# Side-chain replacements in a minibinder against a DUF2267 domain-containing protein

The target is a DUF2267 domain-containing protein from a Hyphomicrobiales bacterium.

Target sequence: MQDLVISIAAKMGIDEALAEKAVSIVLSLVQSQGDDGLVGQLFEKMPGADALATAGTTAIENGDGGGGLMGKLGGMLGGGAGDIMAAVAQLKSDGLDPSQIKEVGGEVLGFAKEKGGADLVDQITSSIPGLEKFL

Starting binder: HHSSESAERRAKLERLIERFIEALEKGEMTEEEALDRFLEIFDFVAENEGLNDLFDIFLERLAAFAARKAQ

Backbone model:
């Protein structure tokens, strides 16, 4: 996982700490939105991904990005949409704009395809309808 | 390059945001519809320069709506 974090930080011109947080939050969404069994298979091929995903969930829950309010909004809209909104709001609060957030997401998915194979990642992303439209 | 093109992109985003907020306040969006519209707004900001200020305002309006409903 650190190779990915270092690569993202260098490519985007941001600190490694910010890149790691962004990767953690993206992995948190993959874990929360993806099929548990498929995500488990993917994370077996990406040592440290489950720890980063857990850290990402904590960052969203404890952050100043309005995660509590976006969580309440999600409850009103049906939960899953709220998780994605909370993640975006947290990343924006951390200093990433939407183009940078999209770039991190693409880098994480590309790395996941390299480690776990395109078929597995495509199965995971196809189970998240909104995400599939942007990939 | 042309200032009218920039104004057109801003106006389009403003319309997308206003439609989202209106539907949200009416309670008329499904989860899938809300996510689809949110991602449409997100993607439009991601692919067009100069719109981050409007996206910040959008997020602030969502938070304000949630705060009003939480009381």
């Amino acid at each position: 996982m650190q190779d990915l974090v270092i690569s993202i930080a260098a490519k985007m011109g941001i600190d490694e700490a910010l890149a790691e947080k962004a990767v953690s939050i993206v992995l948190s969404l993959v874990q929360s939105q993806g099929d548990d069994g498929l995500v488990g298979q993917l994370f077996e091929k990406m040592p440290g991904a489950d720890a980063l995903a857990t850290a990402g969930t904590t960052a969203i829950e404890n952050g100043d990005g309005g995660g509590g309010l976006m969580g309440k909004l999600g409850g009103m809209l049906g939960g899953g949409a709220g998780d994605i909104m909370a993640a975006v709001a947290q990343l924006k609060s951390d200093g990433l704009d939407p183009s940078q957030i999209k770039e991190v997401g693409g880098e994480v998915l590309g790395f996941a395809k390299e480690k776990g194979g395109a078929d597995l990642v495509d199965q995971i992303t196809s189970s998240i309808p909104g995400l599939e439209k942007f990939l | 390059h042309h200032s009218s093109e920039s104004a057109e992109r801003r106006a389009k985003l403003e319309r997308l945001i206003e439609r989202f907020i209106e539907a949200l306040e009416k309670g008329e969006m499904t989860e899938e519809e809300a996510l689809d519209r949110f991602l449409e707004i997100f993607d439009f900001v991601a692919e067009n320069e100069g719109l981050n200020d409007l996206f910040d305002i959008f997020l602030e309006r969502l938070a304000a709506f949630a705060a009003r409903k939480a009381q």

Nothing here is measured; every structure and outcome is a computed prediction.

## Trial 1: N52S+D56E

If N52S+D56E is introduced into the binder, predicted binding stays about the same. In helix 3, S52 only grazes the target, as N52 does. E56 keeps the negative charge but loses the salt bridge to target K92, which suggests that this bridge is dispensable. The starting design remains the incumbent, the best design so far.

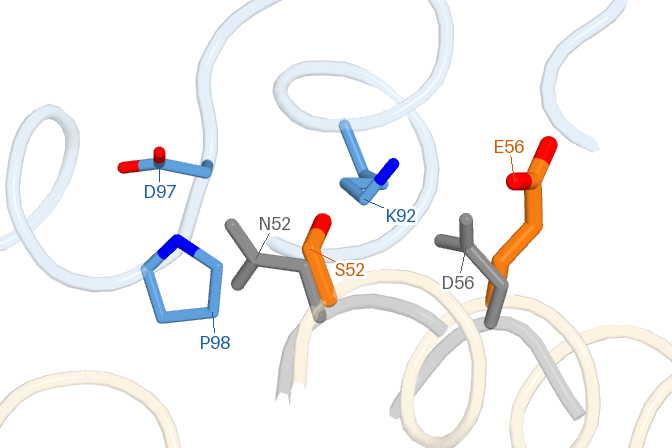
N52S+D56E near target K92, D97 and P98, with old side chains gray, new ones orange and target residues blue. Throughout, dashed lines are the polar contacts of just the one model drawn; the description keeps to bonds found in a majority of the models.

## Trial 2: L39F+D56E

The predicted affinity of L39F+D56E comes out even with the incumbent's. In helix 2, F39 keeps leucine's contacts with target G130 and F134 and adds I84 and K133, while E56 holds the bridge to target K92 this time. The ring fits without evident benefit, and neither replacement is kept.

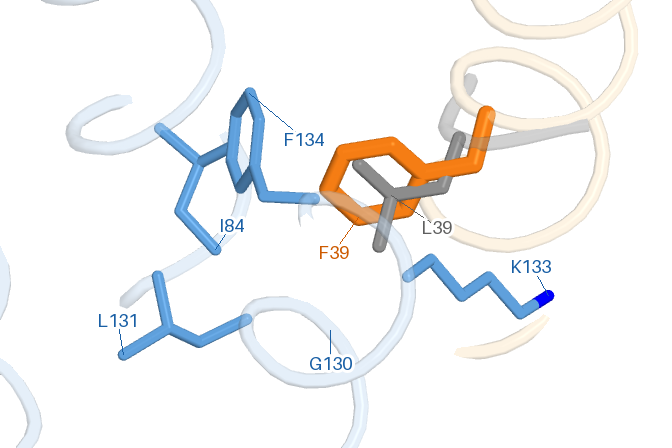
L39F beside target I84, G130, K133 and F134.

## Trial 3: A34F+D36Q

The A34F+D36Q replacements leave modelled affinity about level. F34 reaches beyond target L77 to A81 and M85, but binder L24 loses L77, and Q36 gives up the salt bridge to target K133. Gains and losses may cancel, or all may be minor. The incumbent stays.

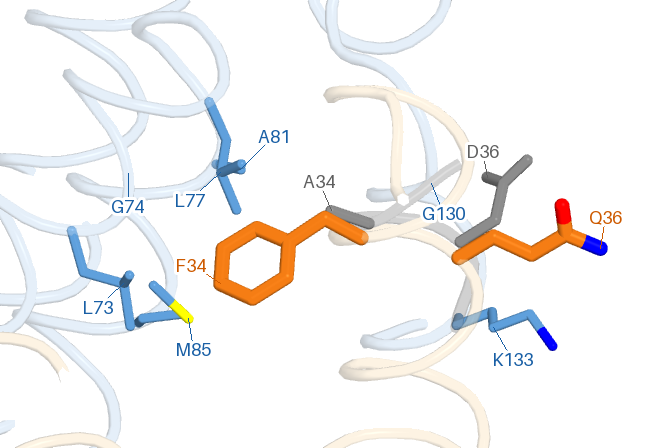
A34F+D36Q with target L77, A81, M85 and K133.

## Trial 4: L24P+E47D

Against the target, L24P+E47D is predicted to perform worse than the incumbent. D47 preserves the salt bridge to target K102, whereas P24 loses leucine's contacts with target L73 and L77. Binder E31 also loses its backbone hydrogen bond to L77. Proline, which tends to break helices and here sits in helix 1, is the likelier culprit.

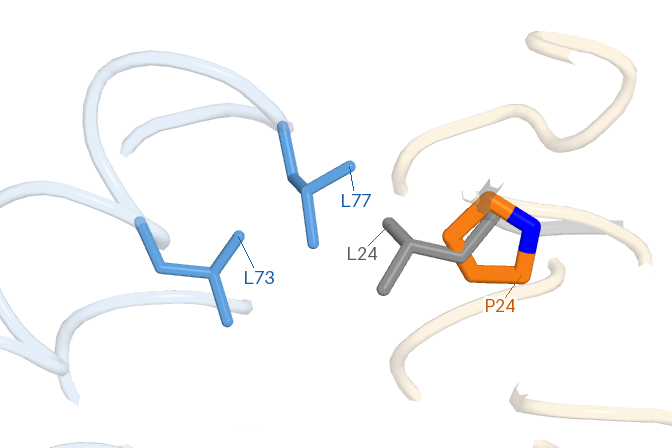
L24P beside target L73 and L77.

## Trial 5: F38V+A66I

If F38V+A66I goes in, computed binding hardly moves. In helix 2, V38 keeps target M85 and trades V88 for A81 and I84. In helix 3, I66 adds target M70, K72 and L73 to alanine's contact with L69. Binder E31 loses its hydrogen bonds, perhaps offsetting the extra packing, and the pair is set aside.

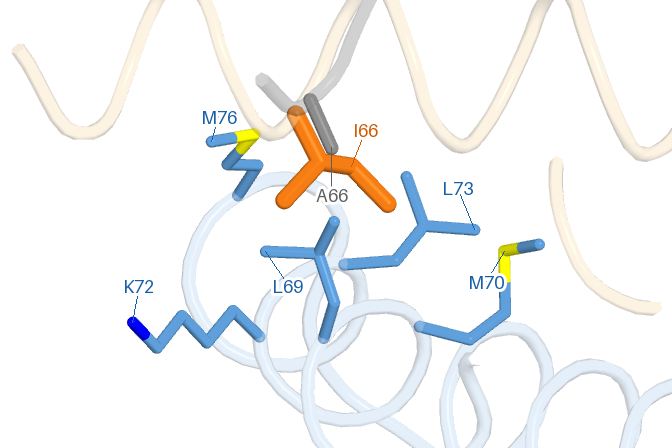
A66I among target L69, M70, K72 and L73.

## Trial 6: E31D+A34R+E47Q

The expected affinity of E31D+A34R+E47Q matches that of the incumbent, which stays. At the start of helix 2, D31 hydrogen-bonds to the target backbone at G80 and A81, where E31 uses L77 and G80. R34 only brushes target L77, and Q47 forfeits the salt bridge to target K102. That bridge seems nonessential, possibly because binder D43 pairs with the same lysine.

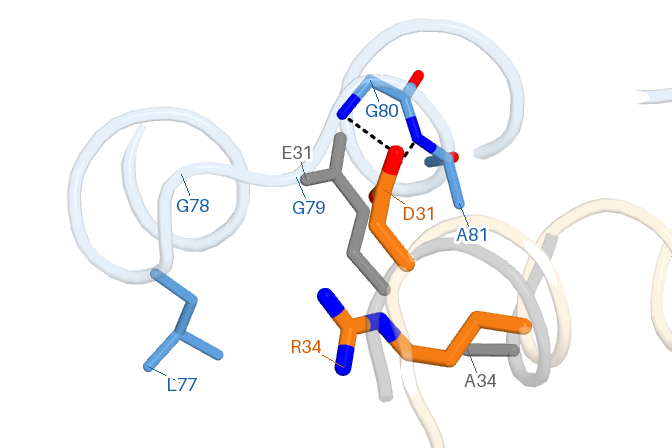
E31D+A34R along target L77 through A81.

## Trial 7: F65W+A66I

The F65W+A66I replacements make little difference to predicted affinity. W65 keeps target L73 and adds M76, while I66 extends from target L69 to M70 and L73. However, binder L24 loses target L77 and binder L62 loses target L73, so the bulk may just redistribute packing. Neither is adopted.

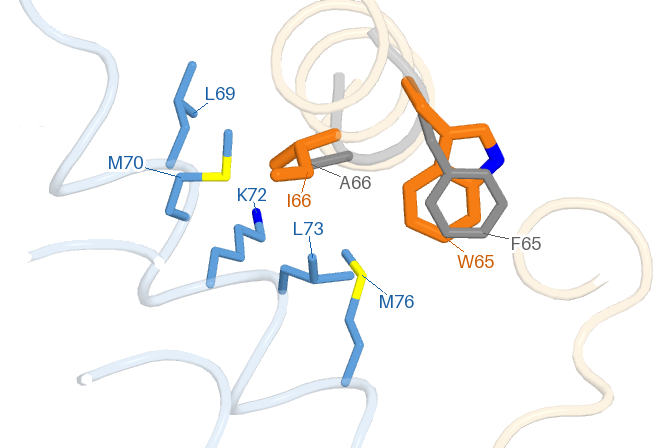
F65W+A66I with target L69, M70, L73 and M76.

## Trial 8: F38Q+D43G+V45E

The F38Q+D43G+V45E variant performs far worse than the incumbent in the prediction. It cannot be placed reliably on the target, so only the old contacts offer clues. F38 lies against target M85 and V88, V45 meets target P98, and D43 pairs with target K102. Making two hydrophobic positions polar while adding a flexible glycine plausibly undermines helix 2, though the blame cannot be divided.

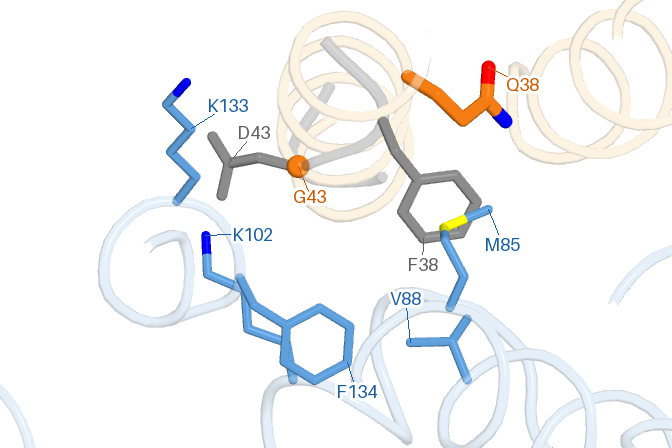
F38Q+D43G with target M85, V88, K102 and F134.

## Trial 9: L35H+L59E

If L35H+L59E is introduced, binding is expected to stay roughly unchanged. H35 retains leucine's contacts with target A81 and I84 and adds P129. E59 rests against target K92 as leucine does, without forming a salt bridge. Both sites seem to tolerate polar side chains that still pack, but the incumbent stands.

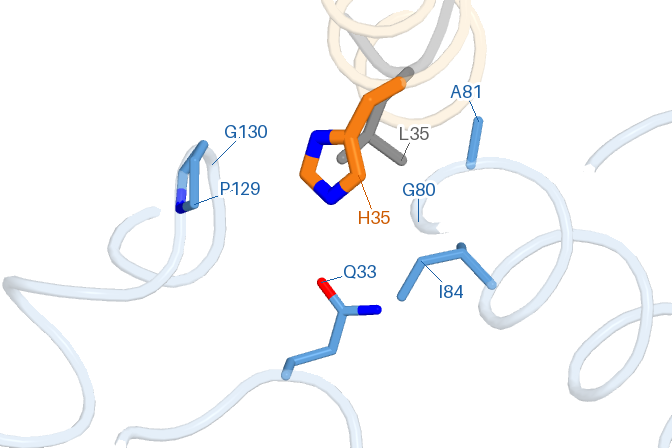
L35H near target A81, I84 and P129.

## Trial 10: E31T+L62R+A63L

The computed affinity of E31T+L62R+A63L comes out far behind the incumbent's. No trustworthy bound arrangement emerges. Binder L62 normally sits against target M70 and L73, a greasy surface ill suited to arginine's charge. That is one plausible cause, but the other two replacements may contribute.

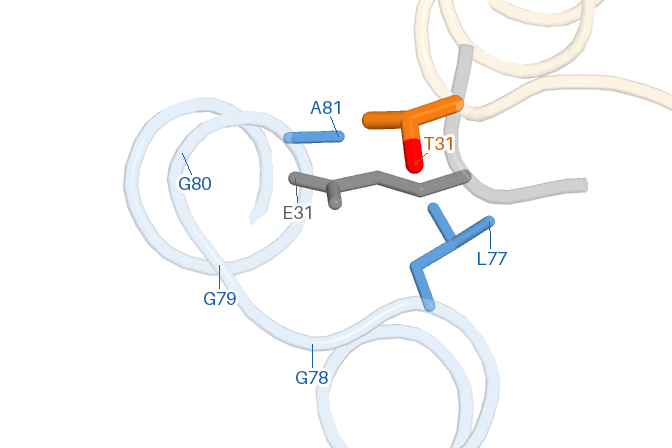
E31T next to target L77 through A81.

## Trial 11: D36R+L62I+A63K

The D36R+L62I+A63K replacements boost predicted affinity, and this variant becomes the incumbent. Where A63 scarcely reaches the target, K63 lies along target M70 and hydrogen-bonds to the backbone of G65. I62 keeps target M70 but loses L73, and R36 loses the bridge to target K133. Lysine's long stem and hydrogen-bond-donating tip offer the clearest explanation, although no variant isolates it.

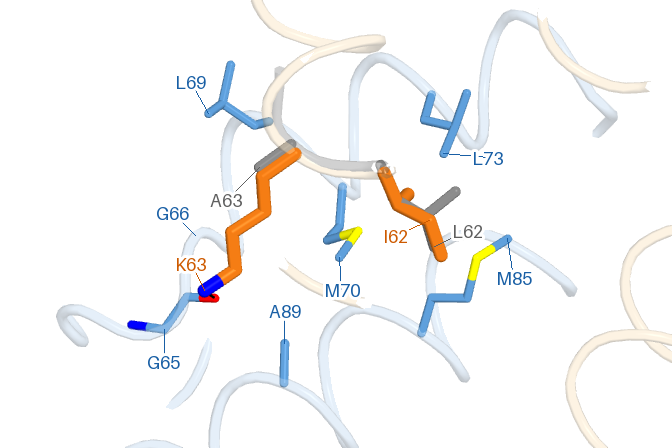
L62I+A63K with target G65, M70 and L73.

## Trial 12: T30I+E31L

Against the target, T30I+E31L is modelled to do worse than the incumbent. Loop residue T30 has little contact to lose. L31 touches target L77, G78 and G79 but lacks E31's hydrogen bonds to L77 and G80. This glycine-rich stretch probably prefers a polar partner for its backbone.

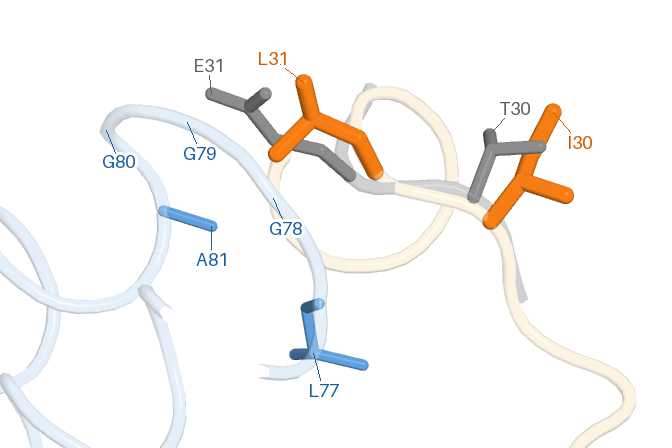
T30I+E31L beside target L77 through A81.

## Trial 13: E31S+R36E

If E31S+R36E is introduced, predicted binding improves, and both replacements join the incumbent. The small S31 nestles against target L77 and G79, exchanging glutamate's hydrogen bonds for one to the backbone of A81. Unlike the disengaged R36, E36 contacts target G130 and forms a salt bridge with K133. Nearby, binder L35 gains target G130 and binder L39 gains target L131. Either replacement, or both, could be responsible.

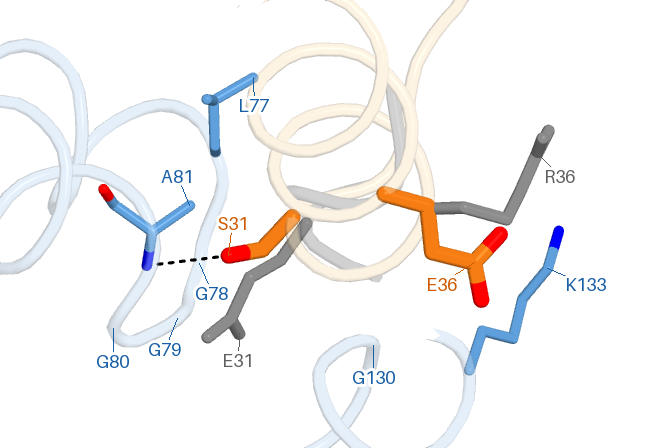
E31S+R36E with target L77, G79, A81, G130 and K133.

## Trial 14: L39W+F55E+L59I

The modelled affinity of L39W+F55E+L59I falls far short of the incumbent's. F55, in helix 3, spans target V88, K92 and P98; E55 forms a salt bridge with K92 but abandons the other two. W39 loses target L131 while gaining several neighbors and a hydrogen bond to the P129 backbone, and I59 keeps leucine's partners. Lost hydrophobic cover at binder position 55 is a likely cost, and tryptophan's bulk may be another.

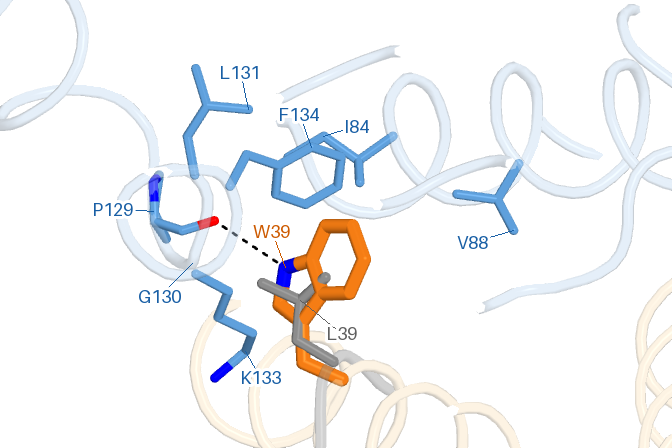
L39W among target I84, V88, P129, L131 and F134.

## Trial 15: E47P+K63E

The E47P+K63E replacements compromise computed affinity. E63 still touches target M70 but cannot donate lysine's hydrogen bond to G65. P47 loses the bridge to target K102, and binder E49 ends up near the like-charged target D97. Since trial 6 tolerates losing that bridge, helix distortion by proline or the missing lysine is the likelier cause.

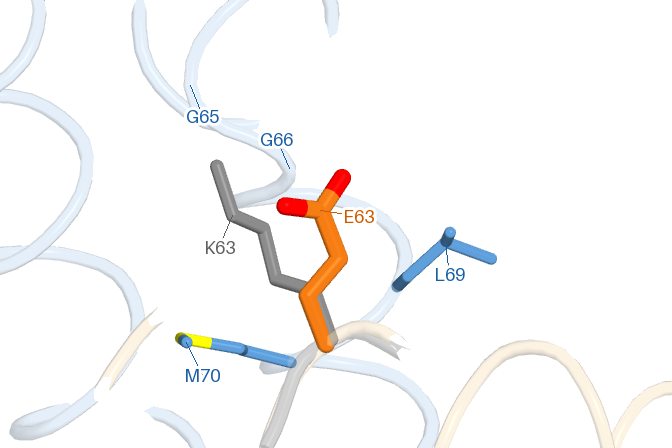
K63E near target G65, G66, L69 and M70.

## Trial 16: E47N+F55L+L59Y

Against the target, E47N+F55L+L59Y is expected to fare worse than the incumbent. N47 reduces the salt bridge with target K102 to a hydrogen bond, and L55 loses target V88 and P98. Y59 leaves target K92 and reaches L69 and M85, while the distant binder S31 loses its contacts. As in trial 14, removing the F55 ring accompanies a decline, hinting that even leucine cannot cover this patch.

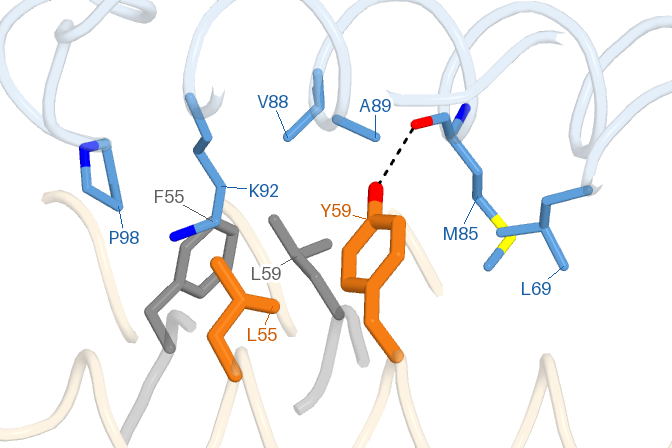
F55L+L59Y with target L69, M85, V88, K92 and P98.

## Trial 17: E36D+K63M+A70L

If E36D+K63M+A70L goes in, predicted binding weakens. The shorter D36 only skims target G130 and K133, losing the salt bridge. M63 keeps target M70 and adds G66 but drops the hydrogen bond to G65. L70 adds target L69 and M76 to alanine's contact with K72, apparently too little to repay the polar losses.

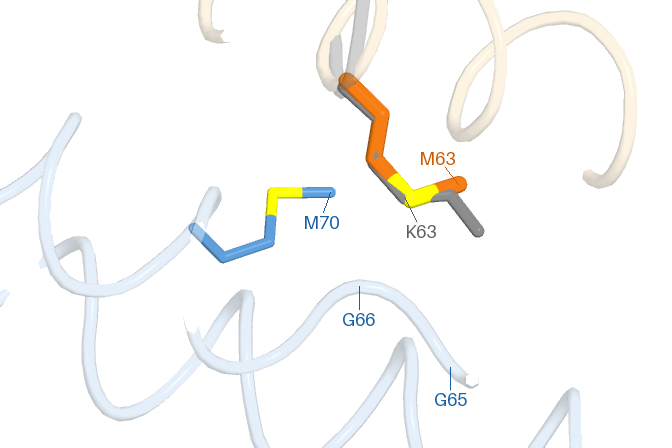
K63M beside target G65, G66 and M70.

## Trial 18: S31R+E32P+E36K

The predicted affinity of S31R+E32P+E36K comes out far behind the incumbent's. R31 loses serine's hydrogen bond to target A81, P32 loses glutamate's contact with target P129, and K36 disengages from target G130 and K133. Trial 11 improves despite a positive residue at binder position 36, so that charge alone seems an incomplete explanation. Disturbing several contacts at the start of helix 2 probably matters more.

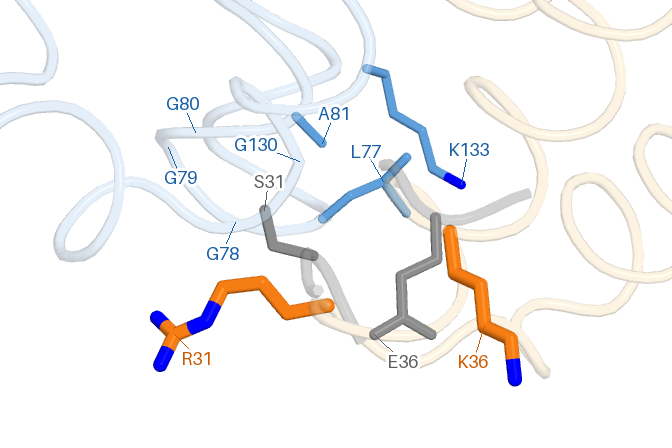
S31R+E36K with target L77, G78, A81, G130 and K133.

## The resulting design

The best design is the incumbent from trial 13. It carries E31S+D36E+L62I+A63K relative to the starting binder and is predicted to bind far better.

Final sequence: HHSSESAERRAKLERLIERFIEALEKGEMTSEEALERFLEIFDFVAENEGLNDLFDIFLERIKAFAARKAQ

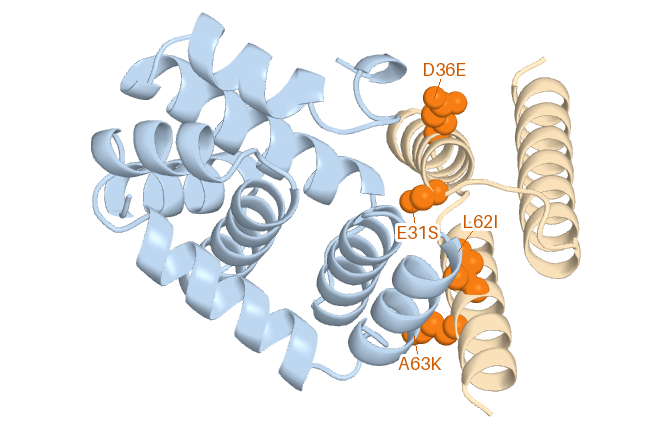
The whole final complex, with the target pale blue, the binder pale orange and side chains that differ from the start as orange spheres.

## What this target wants from a binder

The predictions favor a hydrophobic center on helices 2 and 3. Binder F38, F42 and F55 surround target V88, with V45 on target P98, L39 on target L131 and F134, and I62 on target M70. Valine is tolerated at 38 and phenylalanine at 39, whereas both variants lacking F55 fall behind. F42 is never varied, so its role rests on contacts alone.

Around that center, the predictions favor well-placed polar groups: a small hydrogen-bonding residue at binder position 31 for the backbone near target A81, glutamate at 36 to reach target K133, and lysine at 63 for the backbone of target G65. The salt bridges from binder E47 and D56 look more expendable.

Because replacements always come in groups, these assignments are inferences. The predictions argue against prolines in the helices, charges at binder positions 45, 55 and 62, and leucine or arginine at 31. Extra bulk at 34, 65 or 66 adds contacts without any predicted gain.